Client: The target is the phage head closure protein from Peptoniphilus: MDTFKDAVTLIKEDIKGIDEFGNPIIEASEREILCNRLDVYSQEFYQAANIGLKPQAKISIHSMEYDGEEKAIYKGVEYFILRTYLKGNLLEMVLGDKIVD

The starting nanobody, numbered sequentially, is: AVQLQASGGGFVQPGGSLRLSCAASGFTYSSPLTGWFRQAPGKEREFVSAIRLFNGSAYYADSVKGRFTISRDNSKNTVYLQMNSLRAEDTATYYCAAFNSGPRRSSVRKVYWGQGTQVTVSS

The predicted pose of the binder on its target:
Amino acid sequence: MDTFKDAVTLIKEDIKGIDEFGNPIIEASEREILCNRLDVYSQEFYQAANIGLKPQAKISIHSMEYDGEEKAIYKGVEYFILRTYLKGNLLEMVLGDKIVD
Amino acid sequence: AVQLQASGGGFVQPGGSLRLSCAASGFTYSSPLTGWFRQAPGKEREFVSAIRLFNGSAYYADSVKGRFTISRDNSKNTVYLQMNSLRAEDTATYYCAAFNSGPRRSSVRKVYWGQGTQVTVSS
């Protein structure tokens, strides 16, 4: 049901240089938008398993909200955006491979 | 252990092209960024380009956008940097590096550096 009752934070990263210790500096910009929760189907597990990634959540957003972000925070958990599927005015996003570092 | 083997450097005239390769192995991260940094004599090391291995998302320094293209071949665990329209200011030692994507804007936890490969652009 497309009621947009949940929120997701989309994260766009950029690499801005090297710090004083020689480590890359990653800057992130964040945008919080509304989303719908969707069920993760077994077919998505099969597709993700073939590439060694683990889907853990699925959402949809208005397709116009997406700007190529590769990470998202959903319900307090930071994920990679593993796949996107355009379905009319909505973009479905499979989230997974939880980032725990 | 993470190992990075860079190759493909050389001497080329301005306007020429080179392709660098970085073979990487031993990662314990689910989705590392792998890419290139460079350092010319008397200058600080600077970011050139990186790619996220699981989805191919590419990042470029402004100075190389439109001229350099990063790509990956996950079946060979290799990242490539195609350098076109080379200029004298591209002369540097190029280092392959791999690093993880930390939560949000956090310190990169560990960077693995490869050996440098020399790129010289001169008439």
């Amino acid at each position: 049901m497309d009621t947009f009752k949940d929120a997701v934070t989309l994260i766009k990263e950029d690499i801005k240089g090297i710090d004083e210790f020689g480590n890359p500096i990653i800057e992130a910009s964040e945008r919080e938008i509304l989303c719908n929760r969707l069920d993760v189907y077994s077919q998505e597990f099969y597709q993700a398993a073939n590439i060694g990634l683990k889907p853990q959540a699925k959402i949809s957003i208005h397709s116009m909200e997406y700007d190529g972000e590769e990470k998202a925070i959903y319900k307090g958990v930071e994920y990679f955006i593993l796949r996107t599927y355009l379905k009319g005015n909505l973009l479905e996003m499979v989230l997974g491979d939880k980032i725990v570092d | 252990a993470v190992q990075l083997q860079a190759s493909g450097g050389g001497f080329v005239q301005p306007g020429g092209s080179l392709r660098l390769s970085c073979a990487a192995s031993g990662f314990t991260y689910s989705s590392p960024l792998t890419g290139w940094f460079r350092q010319a004599p008397g200058k600080e090391r600077e970011f050139v380009s990186a790619i996220r291995l699981f989805n191919g998302s590419a990042y470029y320094a402004d100075s190389v956008k439109g001229r350099f293209t990063i790509s990956r071949d996950n079946s060979k665990n290799t990242v490539y940097l195609q350098m076109n329209s080379l200029r004298a200011e591209d002369t540097a030692t190029y280092y392959c590096a791999a690093f993880n994507s930390g939560p949000r804007r956090s310190s990169v936890r560990k960077v693995y550096w490869g050996q440098g490969t020399q790129v010289t652009v001169s008439s």

Consultant: All structures and outcomes here are computed predictions, untested by experiment.

Client: In the binder, S31 rests on target F80, N55 hydrogen-bonds to E70, F99 covers I15, P24 and I26, and R105 grazes I26 and A28. True or false: S31N, N55V, F99L and R105F together strengthen binding.

Consultant: False; predicted binding gets much weaker. No reliable pose emerges, and no single mutation can be blamed.

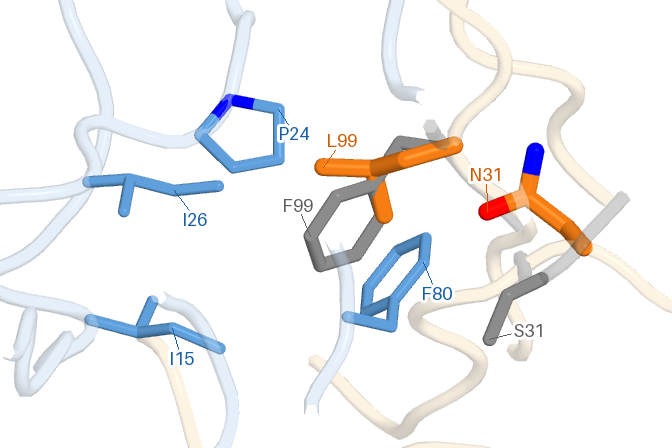
F99L and S31N overlaid on the earlier pose near target I15, P24 and F80, with old side chains gray, new ones orange and target residues blue. Only one of the repeated predictions is pictured each time, with dashes for its possible hydrogen bonds; the discussion ignores those that don't recur across predictions.

Client: Binder P32 makes no lasting target contact. Is the P32Y variant a stronger binder than the starting design?

Consultant: Yes, predicted stronger, so it becomes the template for further mutations. The tyrosine makes no lasting contact either, suggesting an indirect effect: binder Y59 and W113 now pack against target E70 and I18, though some CDR3 packing is lost.

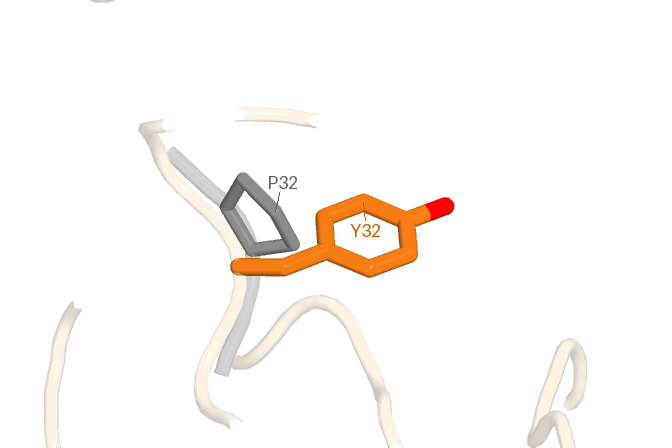
P32Y, with no target residue close enough to draw.

Client: Binder R52 forms salt bridges with target E13 and E70 and lies against F80, near the like-charged K71. Should R52I go into affinity maturation?

Consultant: No; it is predicted to undermine binding severely. The binder cannot be placed confidently, probably because isoleucine offers those acidic residues no countercharge.

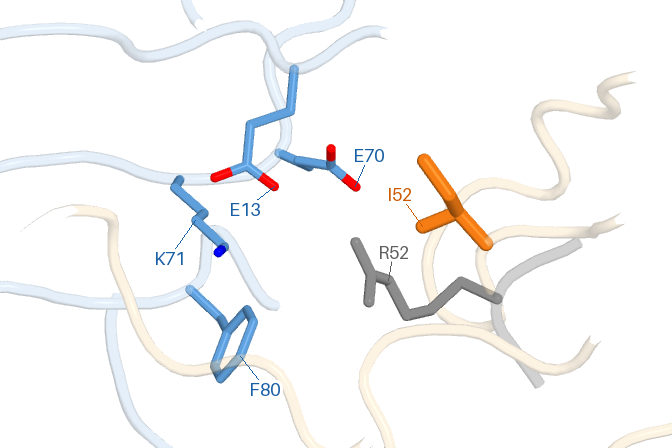
R52I near target E13, E70, K71 and F80.

Client: Binder S101, in CDR3, brushes target E13, I26 and K71. What happens to binding with S101W?

Consultant: It is expected to go down. Tryptophan leans on target I26 but may be too bulky beside the charged E13 and K71.

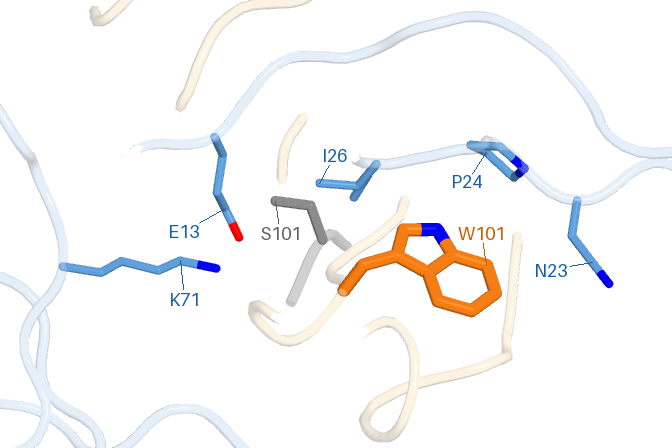
S101W near target E13, I26 and K71.

Client: True or false: R52V, replacing the binder arginine paired with target E13 and E70, strengthens binding.

Consultant: False; modelled binding gets far weaker, with no dependable pose. Like isoleucine, valine presumably lacks the reach and charge this acidic patch favors.

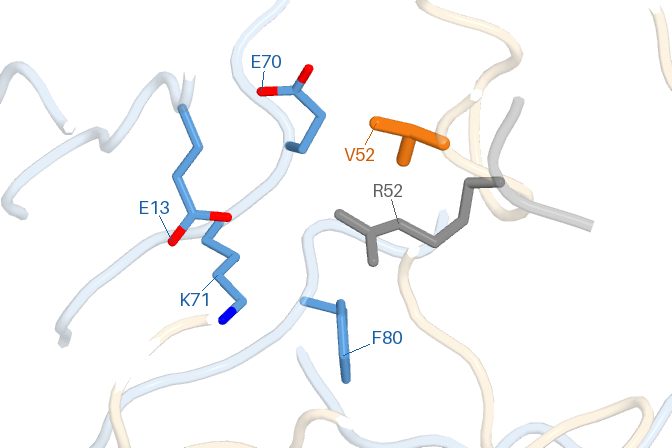
R52V near target E13, E70, K71 and F80.

Client: Binder Y29 contacts target V100, F54 nestles against L53, F80 and L82, P103 skims I26, and R104 pairs with E30. Does a design with Y29F, F54L, P103L and R104S bind more strongly than the template?

Consultant: No, predicted weaker. Binder L54 keeps its partners and L103 gains packing around target F80, but F29 disengages and S104 loses the salt bridge. Those losses may outweigh the gains.

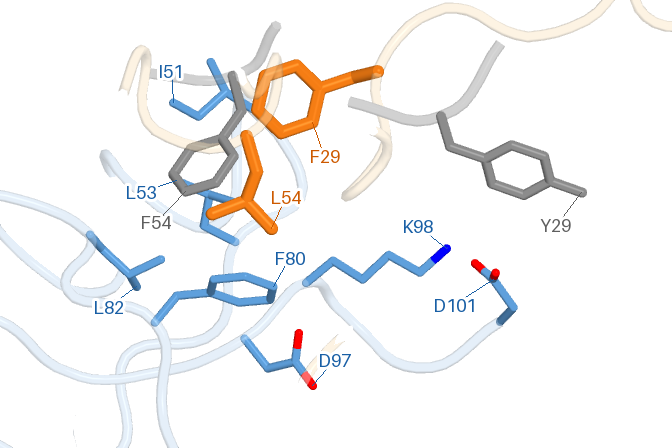
F54L and Y29F near target L53, F80 and L82.

Client: Binder Y29 meets target V100, S30 grazes I51, F54 covers L53, F80 and L82, and S57 touches E70. Should Y29F, S30G, F54I and S57N go forward?

Consultant: No; together they lower computed binding. Binder I54 and N57 retain their partners, while F29 and G30 make no steady contact and W113 leaves target I18. Looser CDR1 and framework contacts may contribute.

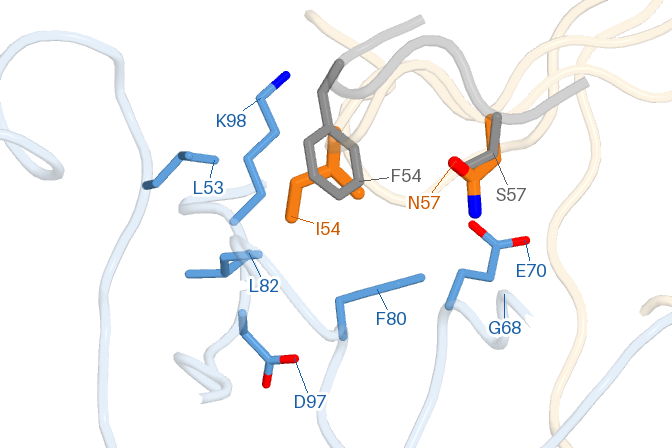
F54I and S57N near target L53, E70, F80 and L82.

Client: Binder S30 and P103 brush target I51 and I26 respectively, S31 rests on F80, and R52 bridges E13 and E70. What happens with S30R, S31K, R52W and P103Y?

Consultant: Predicted binding goes down, and the pose shifts. Binder R30 hydrogen-bonds to the backbone of target I51 and G52, W52 lies against E70, K71 and F80, and Y103 reaches E78, I99 and D101. These contacts apparently cannot replace the lost salt bridges and binder N55's hydrogen bond.

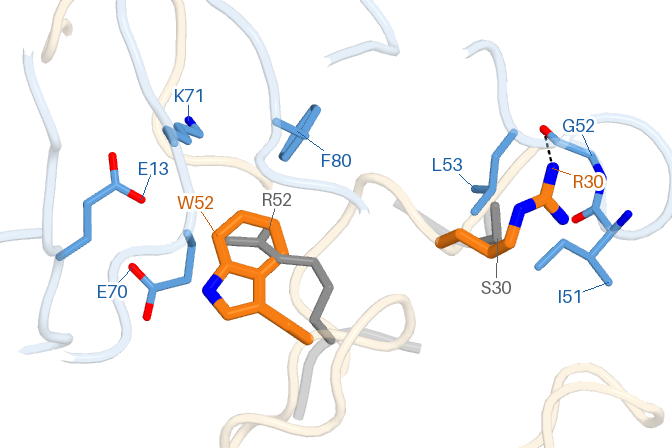
R52W and S30R near target E13, I51, E70 and F80.

Client: Binder F54, in CDR2, sits against target L53, F80 and L82. True or false: F54L alone strengthens binding.

Consultant: False; computed binding gets weaker. Leucine keeps target L53 and F80 but loses L82, suggesting that the larger aromatic ring fills this hydrophobic patch better.

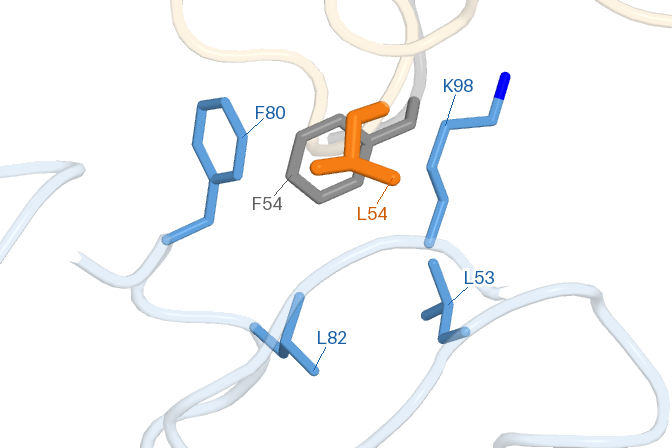
F54L near target L53, F80 and L82.

Client: Binder F54 occupies that patch, F99 covers target I15 and P24, S101 skims E13, I26 and K71, and P103 grazes I26. Is the F54H, F99L, S101D and P103A design stronger than the template?

Consultant: No, predicted far weaker, without a trustworthy pose. Both phenylalanines are gone, and aspartate might repel target E13, but these effects cannot be separated.

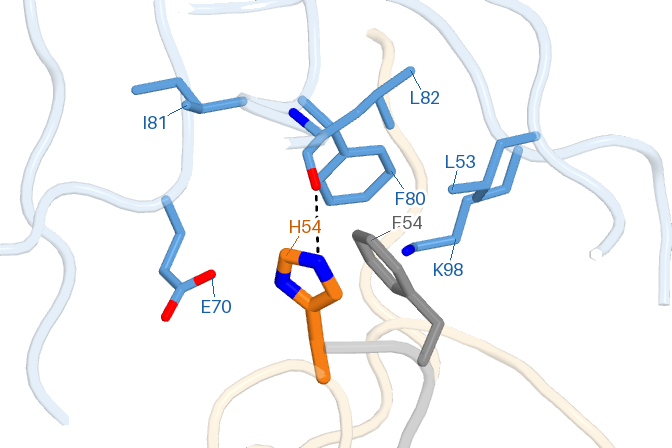
F54H near target L53, F80 and L82.

Client: Binder S101 has only glancing contact with target E13, I26 and K71. Should S101T go into affinity maturation?

Consultant: Yes; it boosts predicted binding and joins P32Y in the template. Threonine hydrogen-bonds to target E13, packs against I26 and makes a backbone hydrogen bond with K71. Its hydroxyl and methyl groups seem to suit this partly polar, partly hydrophobic spot.

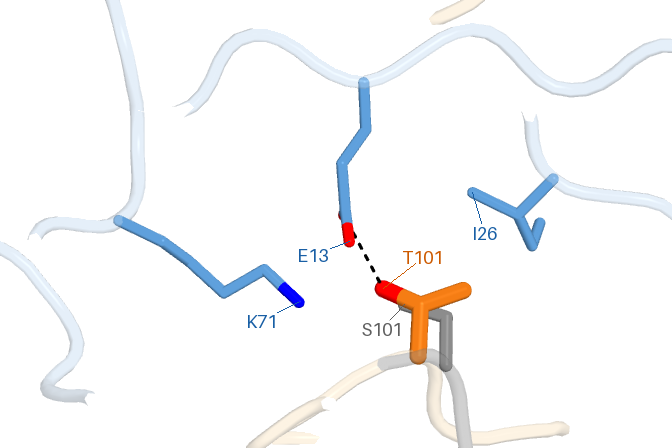
S101T near target E13, I26 and K71.

Client: Binder F27 touches target D101, S31 meets F80 and K98, S57 contacts E70, and T101 holds E13, I26 and K71. What happens with F27Y, S31R, S57G and T101L?

Consultant: Modelled binding drops sharply. Binder R31 gains a salt bridge to target D97, but Y27 disengages, G57 hardly reaches E70, and L101 packs without threonine's hydrogen bonds. Losing those bonds is one plausible cause.

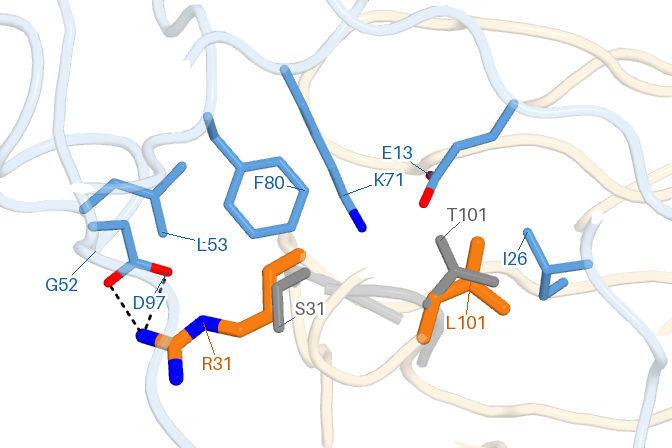
T101L and S31R near target E13, I26, F80 and D97.

Client: Binder S31 contacts target F80 and K98, F54 covers L53, F80 and L82, R104 brushes E78, and R109 brushes N23. True or false: S31L, F54I, R104S and R109E strengthen binding.

Consultant: False; predicted binding gets much weaker. Binder L31 adds target L53, but I54 keeps only L53, and binder N55 and Y59 lose contacts with target E70. Weakened CDR2 anchoring may be responsible.

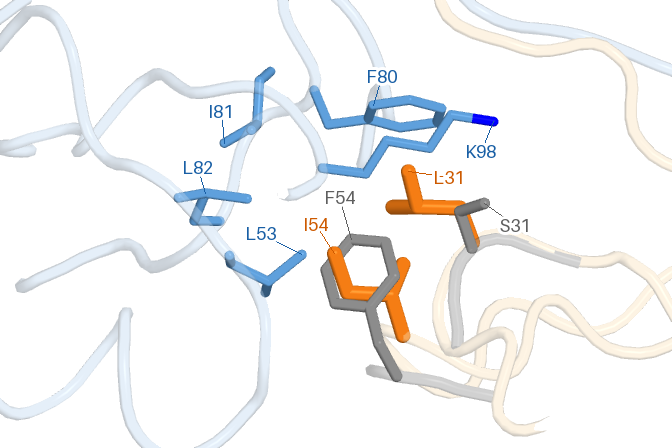
F54I and S31L near target L53, F80, L82 and K98.

Client: Binder F99 lies on target I15 and P24, S30 skims I51 through L53, R104 grazes E78, and V108 has no steady partner. Does combining S30R, F99E, R104G and V108Y beat the template?

Consultant: No, computed binding is far weaker, and the pose is uncertain. Placing glutamate against hydrophobic target residues could be costly, though that mutation is not isolated.

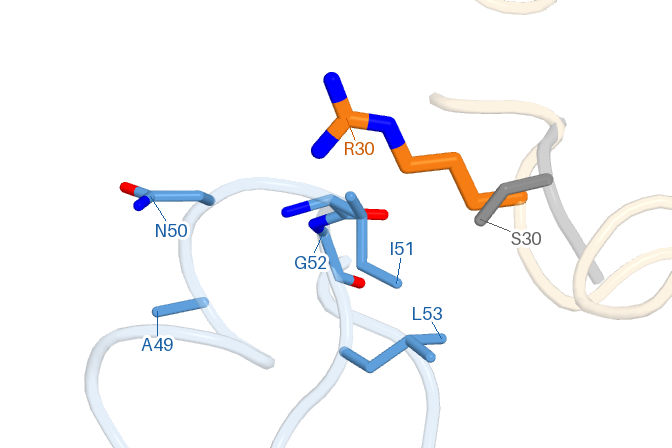
S30R near target I51, G52 and L53.

Client: Binder S31 touches target F80 and K98, R52 bridges E13 and E70, G102 skims K71 and E78, and R109 grazes N23. Should S31G, R52H, G102L and R109K go forward?

Consultant: No; they are expected to undermine binding badly, and no convincing pose appears. That fits the other replacements of binder R52, since histidine is shorter and mostly uncharged, but the accompanying mutations may matter too.

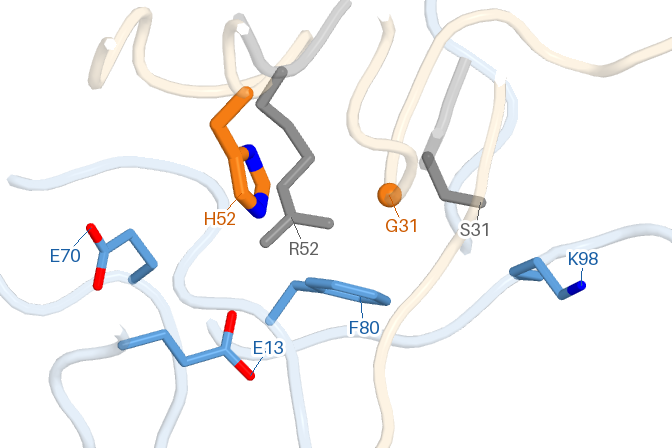
R52H and S31G near target E13, E70, F80 and K98.

Client: Binder R105 has no stable target contact in the template. What happens to binding with R105S?

Consultant: It is predicted to stay put, so the template is unchanged. Serine finds no partner either, and binder P103 settles against target Y79, F80 and D97 without evident benefit.

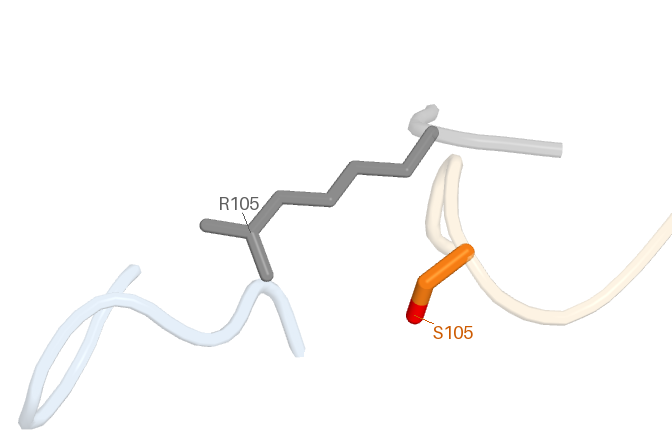
R105S, with the old binder overlaid on the new pose and no target residue close enough to draw.

Client: Binder S57 contacts target E70, N100 brushes F80, R105 is unpaired, and V111 rests on P24. True or false: S57N, N100R, R105S and V111T strengthen binding.

Consultant: True, predicted binding improves, and this becomes the template. Hydrogen bonds form from binder N57 to target E70, S105 to E13 and K71, and T111 to N23, while R100 only grazes F80. The added polar contacts probably help, but credit belongs to the set: R105S alone is neutral, and S57N also appears in a losing design.

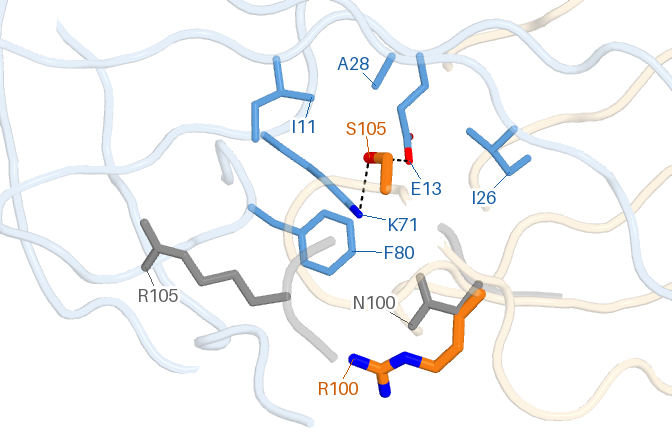
R105S and N100R near target E13, K71 and F80, with the old binder overlaid on the new pose.

Client: Binder T111 hydrogen-bonds to target N23 and sits against P24. Is the T111Q variant stronger than the template?

Consultant: No, predicted far weaker. Glutamine keeps the hydrogen bond but loses target P24, and binder N57 and Y59 stop packing against target E70. A short, branched side chain, like threonine or the earlier valine, seems to fit better.

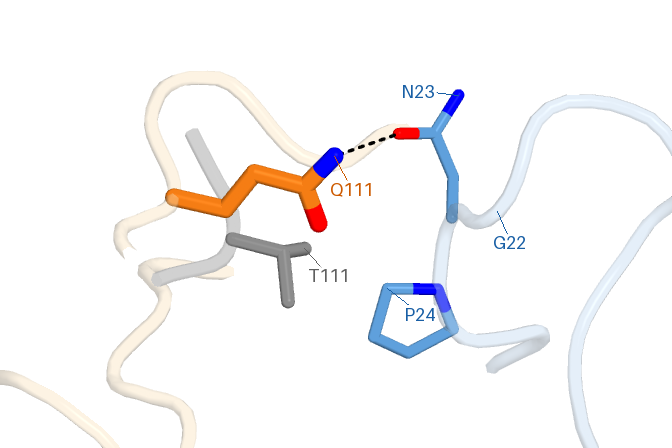
T111Q near target G22, N23 and P24.

Client: Which design is best overall?

Consultant: The one carrying P32Y, S57N, N100R, S101T, R105S and V111T. Its predicted binding is far better than the starting design's, with moderate confidence in the interface: AVQLQASGGGFVQPGGSLRLSCAASGFTYSSYLTGWFRQAPGKEREFVSAIRLFNGNAYYADSVKGRFTISRDNSKNTVYLQMNSLRAEDTATYYCAAFRTGPRSSSVRKTYWGQGTQVTVSS

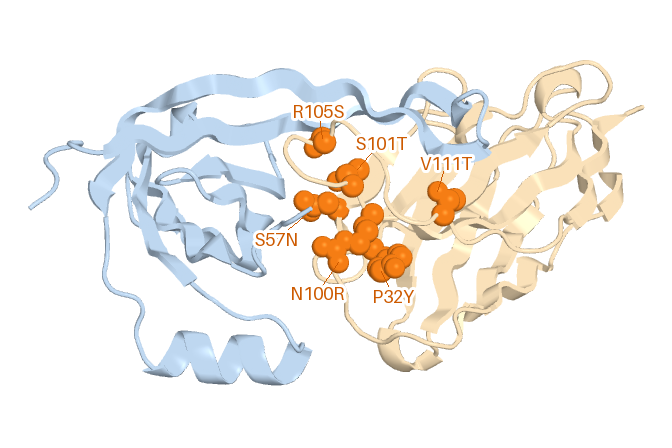
The final complex, with the target pale blue, the binder pale orange and mutated side chains as orange spheres.

Client: What does this target want from a binder?

Consultant: The predictions favor arginine at binder position 52 to pair with target E13 and E70. Around it they favor hydrogen-bonding side chains: binder N55, N57 and Y59 toward target E70, and the small T101 and S105 toward target E13 and K71.

Hydrophobic contacts flank this polar center. Binder F54 covers target L53, F80 and L82, while binder F99 and framework F37, F47 and W113 cover target I15, I18 and P24. Threonine suits binder position 111, and tyrosine at 32 appears to help indirectly.

The predictions argue against replacing binder R52, shrinking F54, putting bulk at 101 or lengthening 111. Extra contacts elsewhere do not rescue designs that make those changes.